Biochemist: Our target is a WG repeat-containing protein from Candidatus Wildermuthbacteria, possibly one domain of it: MSSELLAQYDSVDRFFDGFARVKKKDKEFHICPDGTPAYKERYDCVSPVFSPEGLAWVREAGQWFHIRRDGKPAYTERYDSVGPFFQGRALVRKGGSYFRITPDGKPVE

The starting binder is a nanobody, numbered sequentially: QVQLQESGGGLVQPGGSLRLSCAASGRTSDYDEMGWFRQAPGKGREFVASILLKNGITDYTDSVKGRFTISRDNAKNTMYLQMNNLKPEDTATYYCARWPMADGPDDDEGFAHWGQGTQVTVSS

Computed backbone of the complex, before any changes:
């Protein structure tokens, strides 16, 4: 990995399972081990890691959701808050209510 | 920074009970989740239970439902795991973890903090 390629980022987190979170010009996204962006999308915030299910949380335009490793939304739903996925479930908040969702954005029970 | 300290592990006979504690210190938020994970020798770390500190919503892995109860005391910044009817397969190092929900005051903190672990041994 070239140190000059990493110099373009305002910050670079440690790599975990093939990805690292970076900041550039008030946006966050993930990079590959060669220092190049993992996807074209840019977000206001992203979690540092993808879960074993292959999902990371992000914020865009004041709303929270999860993205896949290719940087695209995992589902169309948007939330007031989200947590990371563990064992196929994530806790989310919408309209003052907390509930758990599956990776496709559907409520559990 | 959050620091986590587990306690309450030990050696117990099958069918016995233990209560684990995880005390948090440093900067904390009720919007955090806390949880217990365990790792047996030669195996990966597995999820056991979690709790949202703000309102107490819980989750459990199937193998511990009905036997383990996670709870918290926000005034003491402490999470507990009551483990009843322990079985030899529950033998592991138990780790507490704390991670933010993304809407908290520290919404740019995106990773879990881990304790050092406490040993639980259920001997036949």
């Amino acid at each position: 990995m070239s140190s000059e390629l990493l110099a373009q980022y305002d910050s670079v987190d440690r790599f975990f399972d093939g990805f690292a979170r970076v900041k550039k010009k008030d946006k966050e996204f993930h990079i590959c081990p060669d220092g190049t962006p993992a996807y074209k999308e840019r977000y206001d915030c992203v979690s540092p890691v993808f879960s074993p299910e292959g999902l990371a949380w992000v914020r865009e335009a004041g709303q929270w959701f999860h993205i896949r490793r290719d940087g695209k939304p995992a589902y169309t739903e948007r939330y007031d808050s989200v947590g990371p996925f563990f064992q196929g479930r994530a806790l989310v908040r919408k309209g003052g209510s907390y509930f758990r969702i599956t990776p496709d954005g559907k409520p559990v029970e | 920074q959050v620091q986590l300290q587990e306690s309450g592990g030990g050696l117990v006979q099958p069918g016995g009970s233990l209560r684990l504690s995880c005390a948090a210190s440093g900067r904390t938020s009720d919007y955090d989740e806390m949880g217990w994970f365990r790792q047996a020798p030669g195996k990966g770390r597995e999820f056991v239970a979690s709790i949202l500190l703000k309102n107490g919503i819980t989750d459990y892995t199937d193998s511990v439902k009905g036997r383990f109860t996670i709870s918290r005391d926000n005034a003491k910044n402490t999470m507990y795991l009551q483990m009843n009817n322990l079985k030899p397969e529950d033998t592991a190092t138990y780790y507490c973890a704390r991670w933010p929900m993304a809407d908290g005051p520290d919404d740019d903190e995106g990773f879990a903090h881990w304790g050092q672990g406490t040993q639980v041994t259920v001997s036949s």

How does it sit?

Structural biologist: Its CDR3 loop lies across target W57, W64 and the stretch from S81 to F86. CDR2 meets target L91, Y98, R89 and R100, and the framework reaches target F86 and Q87. All structures and outcomes here are a model's predictions, not laboratory measurements.

Biochemist: In CDR2, the T58 backbone hydrogen-bonds to target R100. Does T58I bind less well than the starting design?

Structural biologist: No, it is predicted to bind about as well, although I58 makes no lasting contact. The start remains the working design.

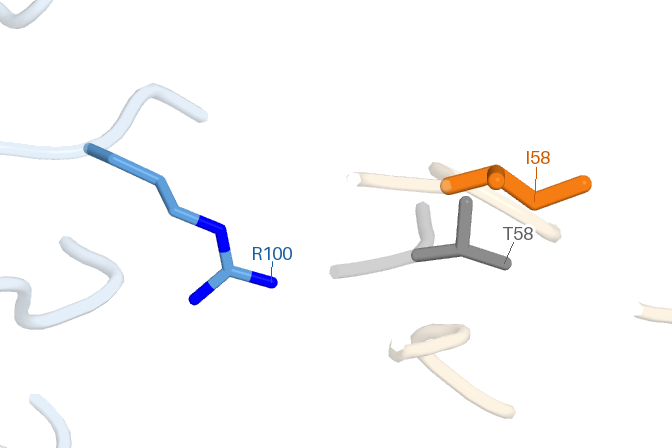
T58I, with the old side chain gray, the new one orange and target R100 blue. The close-ups each come from a single predicted structure, whose polar contacts are dashed; the text goes by what most predictions agree on, which may be fewer bonds.

Biochemist: D103 in CDR3 hydrogen-bonds to target S81 and forms a salt bridge with R93. Would D103R improve our hit?

Structural biologist: No, a predicted setback, with no reliable placement of the binder. Arginine probably puts like charges where the salt bridge was.

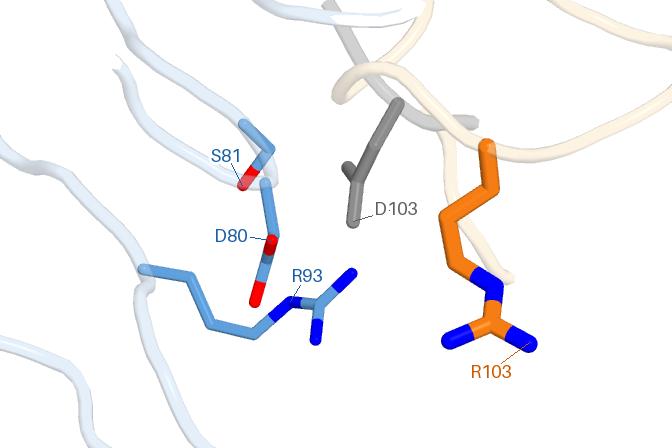
D103R beside target D80, S81 and R93.

Biochemist: I57 in CDR2 rests against target Y98. Describe the predicted effect of I57G.

Structural biologist: Decline. The binding arrangement becomes uncertain, plausibly because glycine removes hydrophobic surface and loosens the backbone.

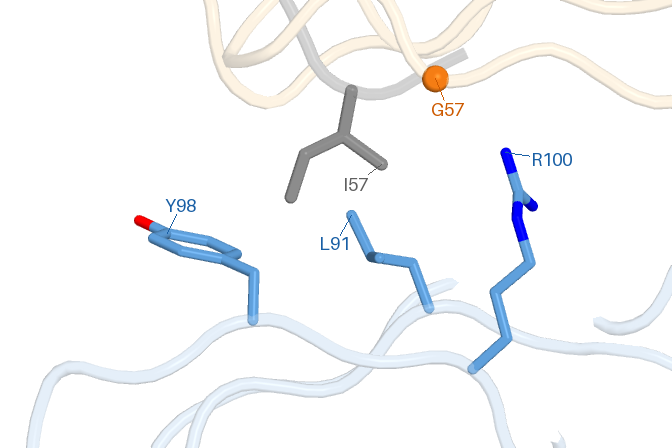
I57G with target L91, Y98 and R100.

Biochemist: K54 and N55 in CDR2 graze target Y98, while D107 in CDR3 lies against target W64. Do K54G, N55P and D107E together make the binder less effective?

Structural biologist: No, about equally effective in the model. Only P55 holds a contact, with target Y98. The binder shifts, gaining hydrogen bonds to target Q87 and R100 while losing other contacts, so the changes may cancel. None is kept.

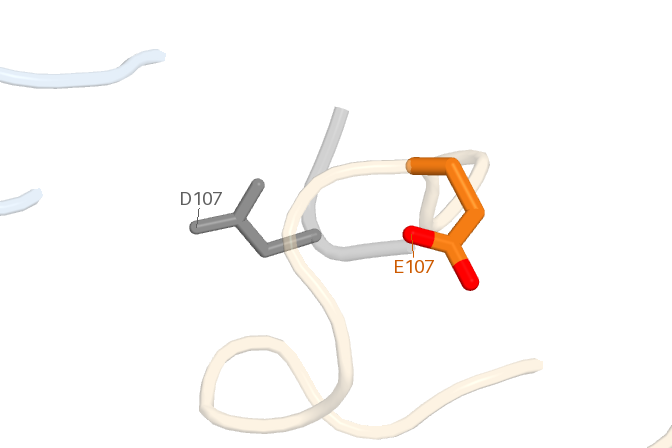
D107E, with the old binder laid onto the new pose.

Biochemist: L52 in CDR2 touches target L91 and Y98. In CDR3, D103 pairs with target R93, and G110 skims target S47, P48 and W57. Say we combine L52Y, D103R and G110V: gain, loss or no real change?

Structural biologist: A predicted loss, without a trustworthy pose. D103R is unfavorable alone and may suffice, but the other replacements cannot be judged separately.

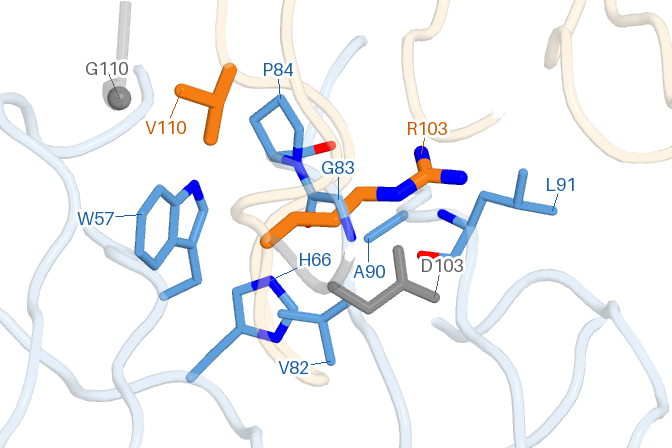
D103R and G110V laid onto the earlier design's pose, with target residues including W57, V82 and P84.

Biochemist: Back to binder D107, against target W64. Does D107Y bind less well than the working design?

Structural biologist: No, it is predicted to bind better, and becomes the working design. Y107 settles against target C45 and W57, and the binder's D108 backbone hydrogen-bonds to target R21. A ring likely suits this largely hydrophobic patch.

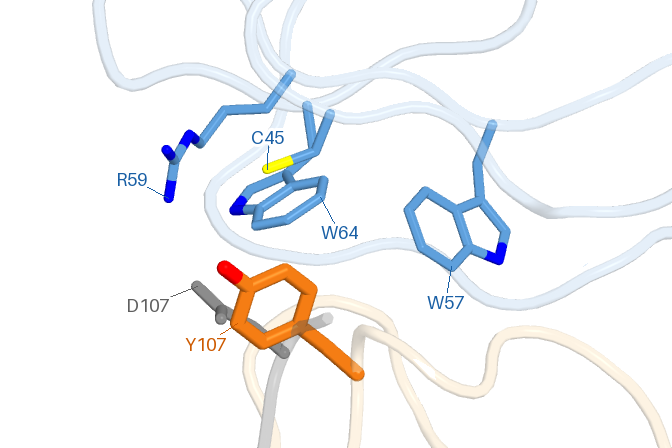
D107Y among target C45, W57, R59 and W64.

Biochemist: E109 in CDR3 only brushes target P48. Would adding E109Y be an improvement?

Structural biologist: No, a lateral move in the prediction, so it is set aside. Y109 just reaches target R21, apparently adding little packing here.

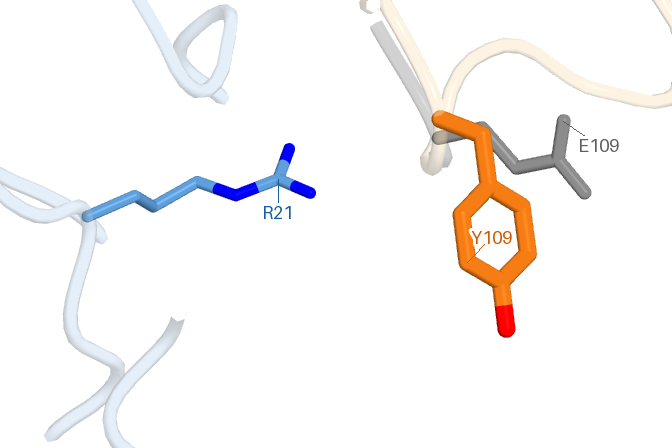
E109Y near target R21.

Biochemist: A102 in CDR3 touches target W57, W64 and V82, pairing backbones with V82. A verdict on the predicted effect of A102P?

Structural biologist: None. Proline, which has no amide hydrogen, loses that pairing but keeps both tryptophan contacts. Its backbone bond to target S81 may compensate. Alanine stays.

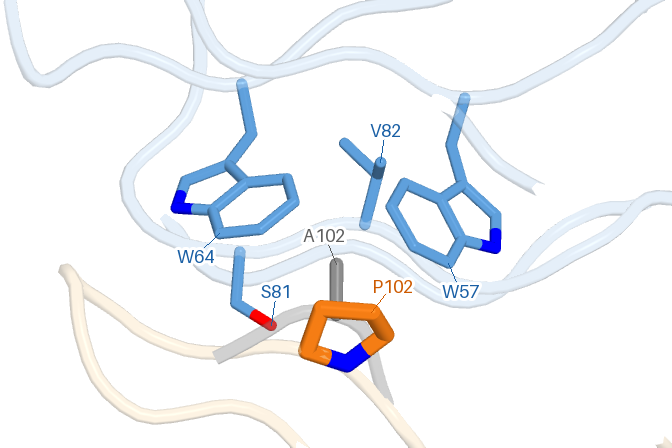
A102P with target W57, W64, S81 and V82.

Biochemist: Binder I57 now only skims target Y98 and R100. In CDR3, P100 grazes target P84, and E109 target P48. Do I57L, P100R and E109Y make the binder less effective?

Structural biologist: No, more effective by prediction, and all three enter the working design. L57 leans on target Y98 and Y109 on target W57, while the binder's R100 finds no steady partner. Added packing may explain the gain, but no single replacement can take the credit.

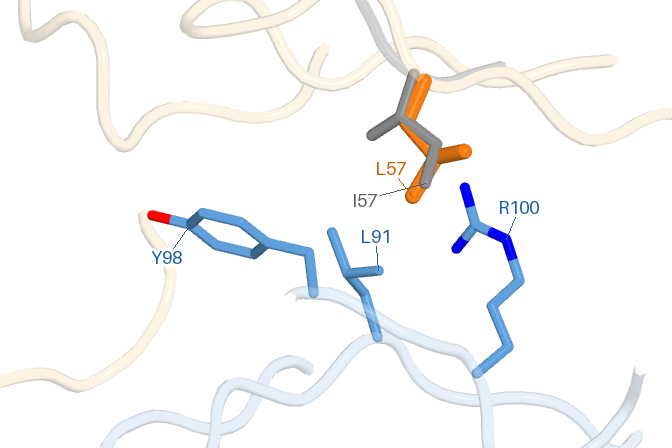
I57L with target L91, Y98 and R100.

Biochemist: Say we replace that leucine, resting on target Y98, through L57D. Gain, loss or no real change?

Structural biologist: A large predicted loss. D57 forms a salt bridge with target R100, but the Y98 packing goes, along with framework contacts to target F86 and R89. As with glycine, the missing hydrophobic side chain seems to matter.

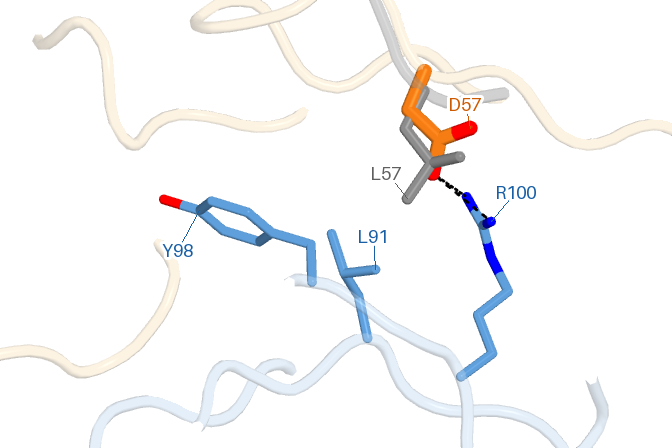
L57D with target L91, Y98 and R100.

Biochemist: Binder G110 lightly touches target R21 and P48. Does G110D bind less well?

Structural biologist: Yes, less well in the model. D110 has no stable partner, and binder K65 comes near target R89, both positive. That repulsion, or lost glycine flexibility, could contribute.

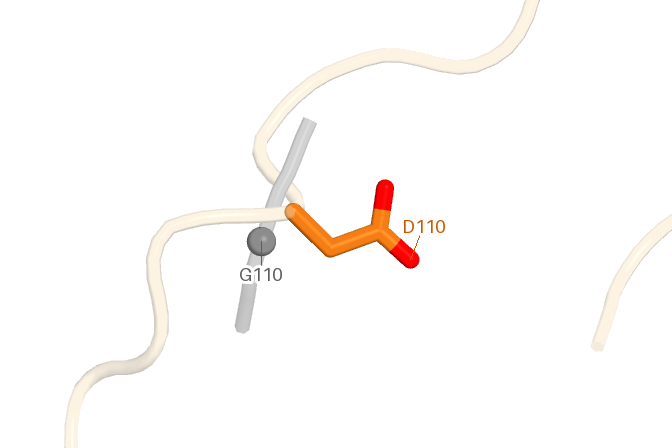
G110D, with the old binder laid onto the new pose.

Biochemist: Binder D103 still touches target S81 and pairs with R93. Would switching to D103W improve our hit?

Structural biologist: No, a major predicted setback, with no dependable pose. Tryptophan and arginine both add bulk and remove the negative charge, suggesting this site favors a small acid.

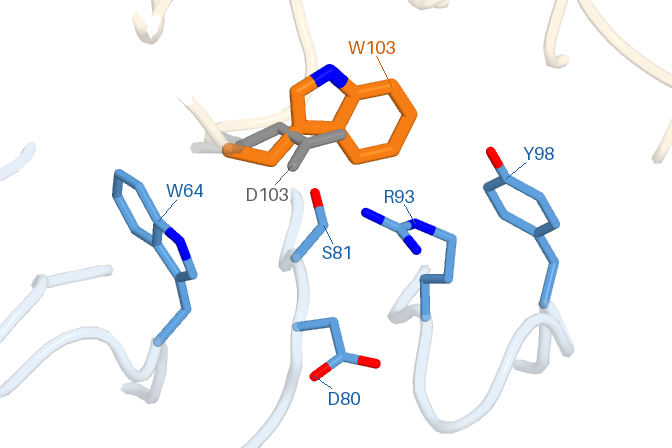
D103W among target W64, D80, S81, R93 and Y98.

Biochemist: Binder Y107 now rests on target C45. A verdict on the predicted effect of reverting it, Y107D?

Structural biologist: Improvement, and this becomes the working design. D107 holds no contact, but binder D103 gains hydrogen bonds to target W64 and S81, and binder L57 reaches target L91. With binder Y109 now on the tryptophan patch, a second ring may only get in the way.

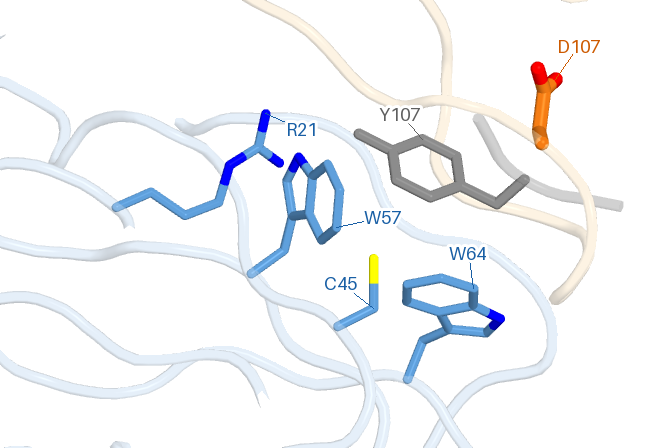
Y107D with target R21, C45, W57 and W64.

Biochemist: Binder K54 makes only glancing contact with target Y98. Does K54S render the binder less effective?

Structural biologist: Yes, far less, by prediction. S54 still grazes Y98, but those newly gained contacts of binder L57 and D103 disappear. The local contacts do not explain this, particularly as glycine is tolerated here in an earlier combination.

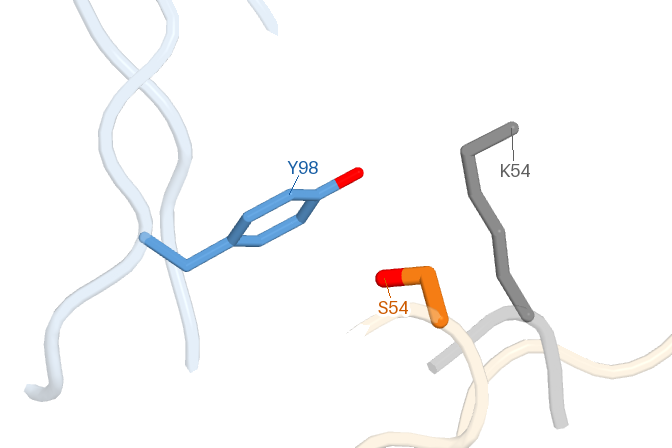
K54S beside target Y98.

Biochemist: Binder Y109 now covers target C45, W57 and W64, with a backbone bond to R21. Say we introduce Y109N: gain, loss or no real change?

Structural biologist: A large computed loss. N109 keeps none of those contacts, probably because a small polar amide cannot cover the tryptophans as a ring does.

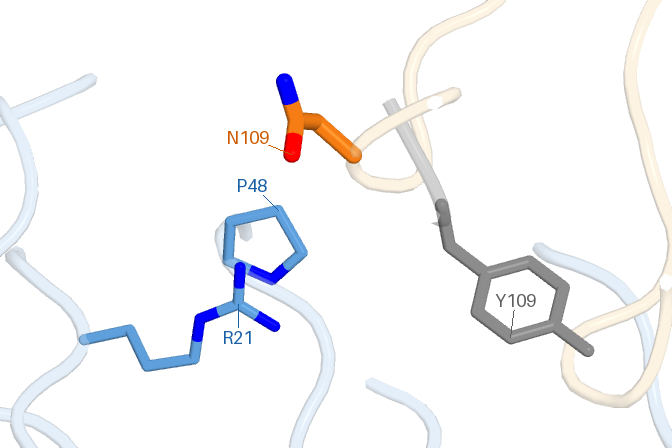
Y109N near target R21 and P48, with the old binder laid onto the new pose.

Biochemist: F111 in CDR3 nestles against target D13, R14, P48 and V49. Does F111Y bind less well?

Structural biologist: Yes, weaker binding is expected. Y111 hydrogen-bonds to target D13 but packs against P48 alone. Accommodating the hydroxyl seems to cost more than the bond returns.

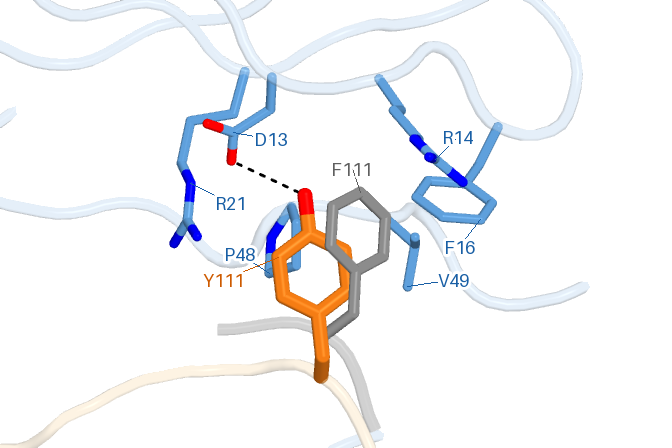
F111Y among target D13, R14, F16, R21, P48 and V49.

Biochemist: The binder's T58 backbone still bonds to target R100. Would T58I improve the present working design?

Structural biologist: No, a severe predicted setback. The bond goes again, and this time CDR3 also loses backbone bonds to target S81 and W64, and packing on D13. Since the same replacement is neutral in the starting design, its cost appears to depend on the surrounding sequence.

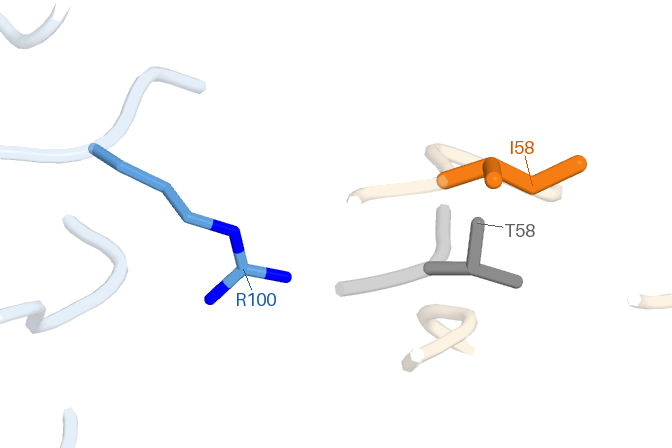
T58I beside target R100.

Biochemist: Which design comes out best overall?

Structural biologist: The one carrying I57L, P100R and E109Y, with D107 restored. It is predicted to bind far better than the start, with a confidently modelled interface: QVQLQESGGGLVQPGGSLRLSCAASGRTSDYDEMGWFRQAPGKGREFVASILLKNGLTDYTDSVKGRFTISRDNAKNTMYLQMNNLKPEDTATYYCARWRMADGPDDDYGFAHWGQGTQVTVSS

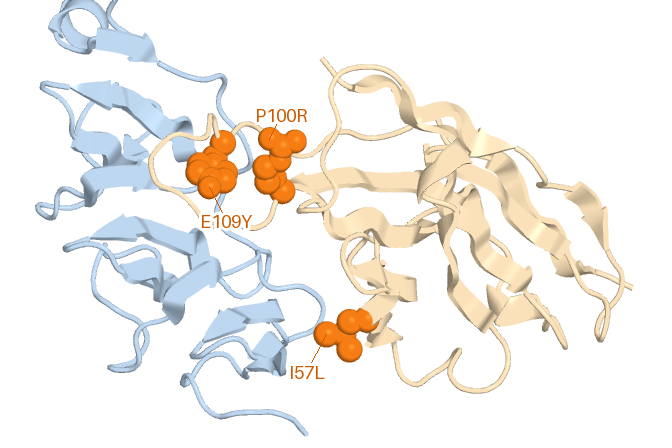
The whole final complex, target pale blue and binder pale orange, with side chains that differ from the start as orange spheres.

Biochemist: What does this target want from a binder?

Structural biologist: The predictions favor an aliphatic side chain at binder 57, near target L91 and Y98, and aspartate at binder 103 for target S81 and R93. They favor one tyrosine over target C45, W57 and W64, best supplied from binder 109 in this combination, and phenylalanine at binder 111 against target P48 and its neighbors.

Binder F37, F47 and W99 on target F86, binder L52 and M101 on target L91 and Y98, and binder D59 paired with target R89 and R100 also carry the modelled interface, though none is varied alone.

The predictions also favor keeping binder K54, T58 and G110. They argue against bulk or positive charge at 103, tyrosines at both 107 and 109, and giving up packing for a single salt bridge or hydrogen bond.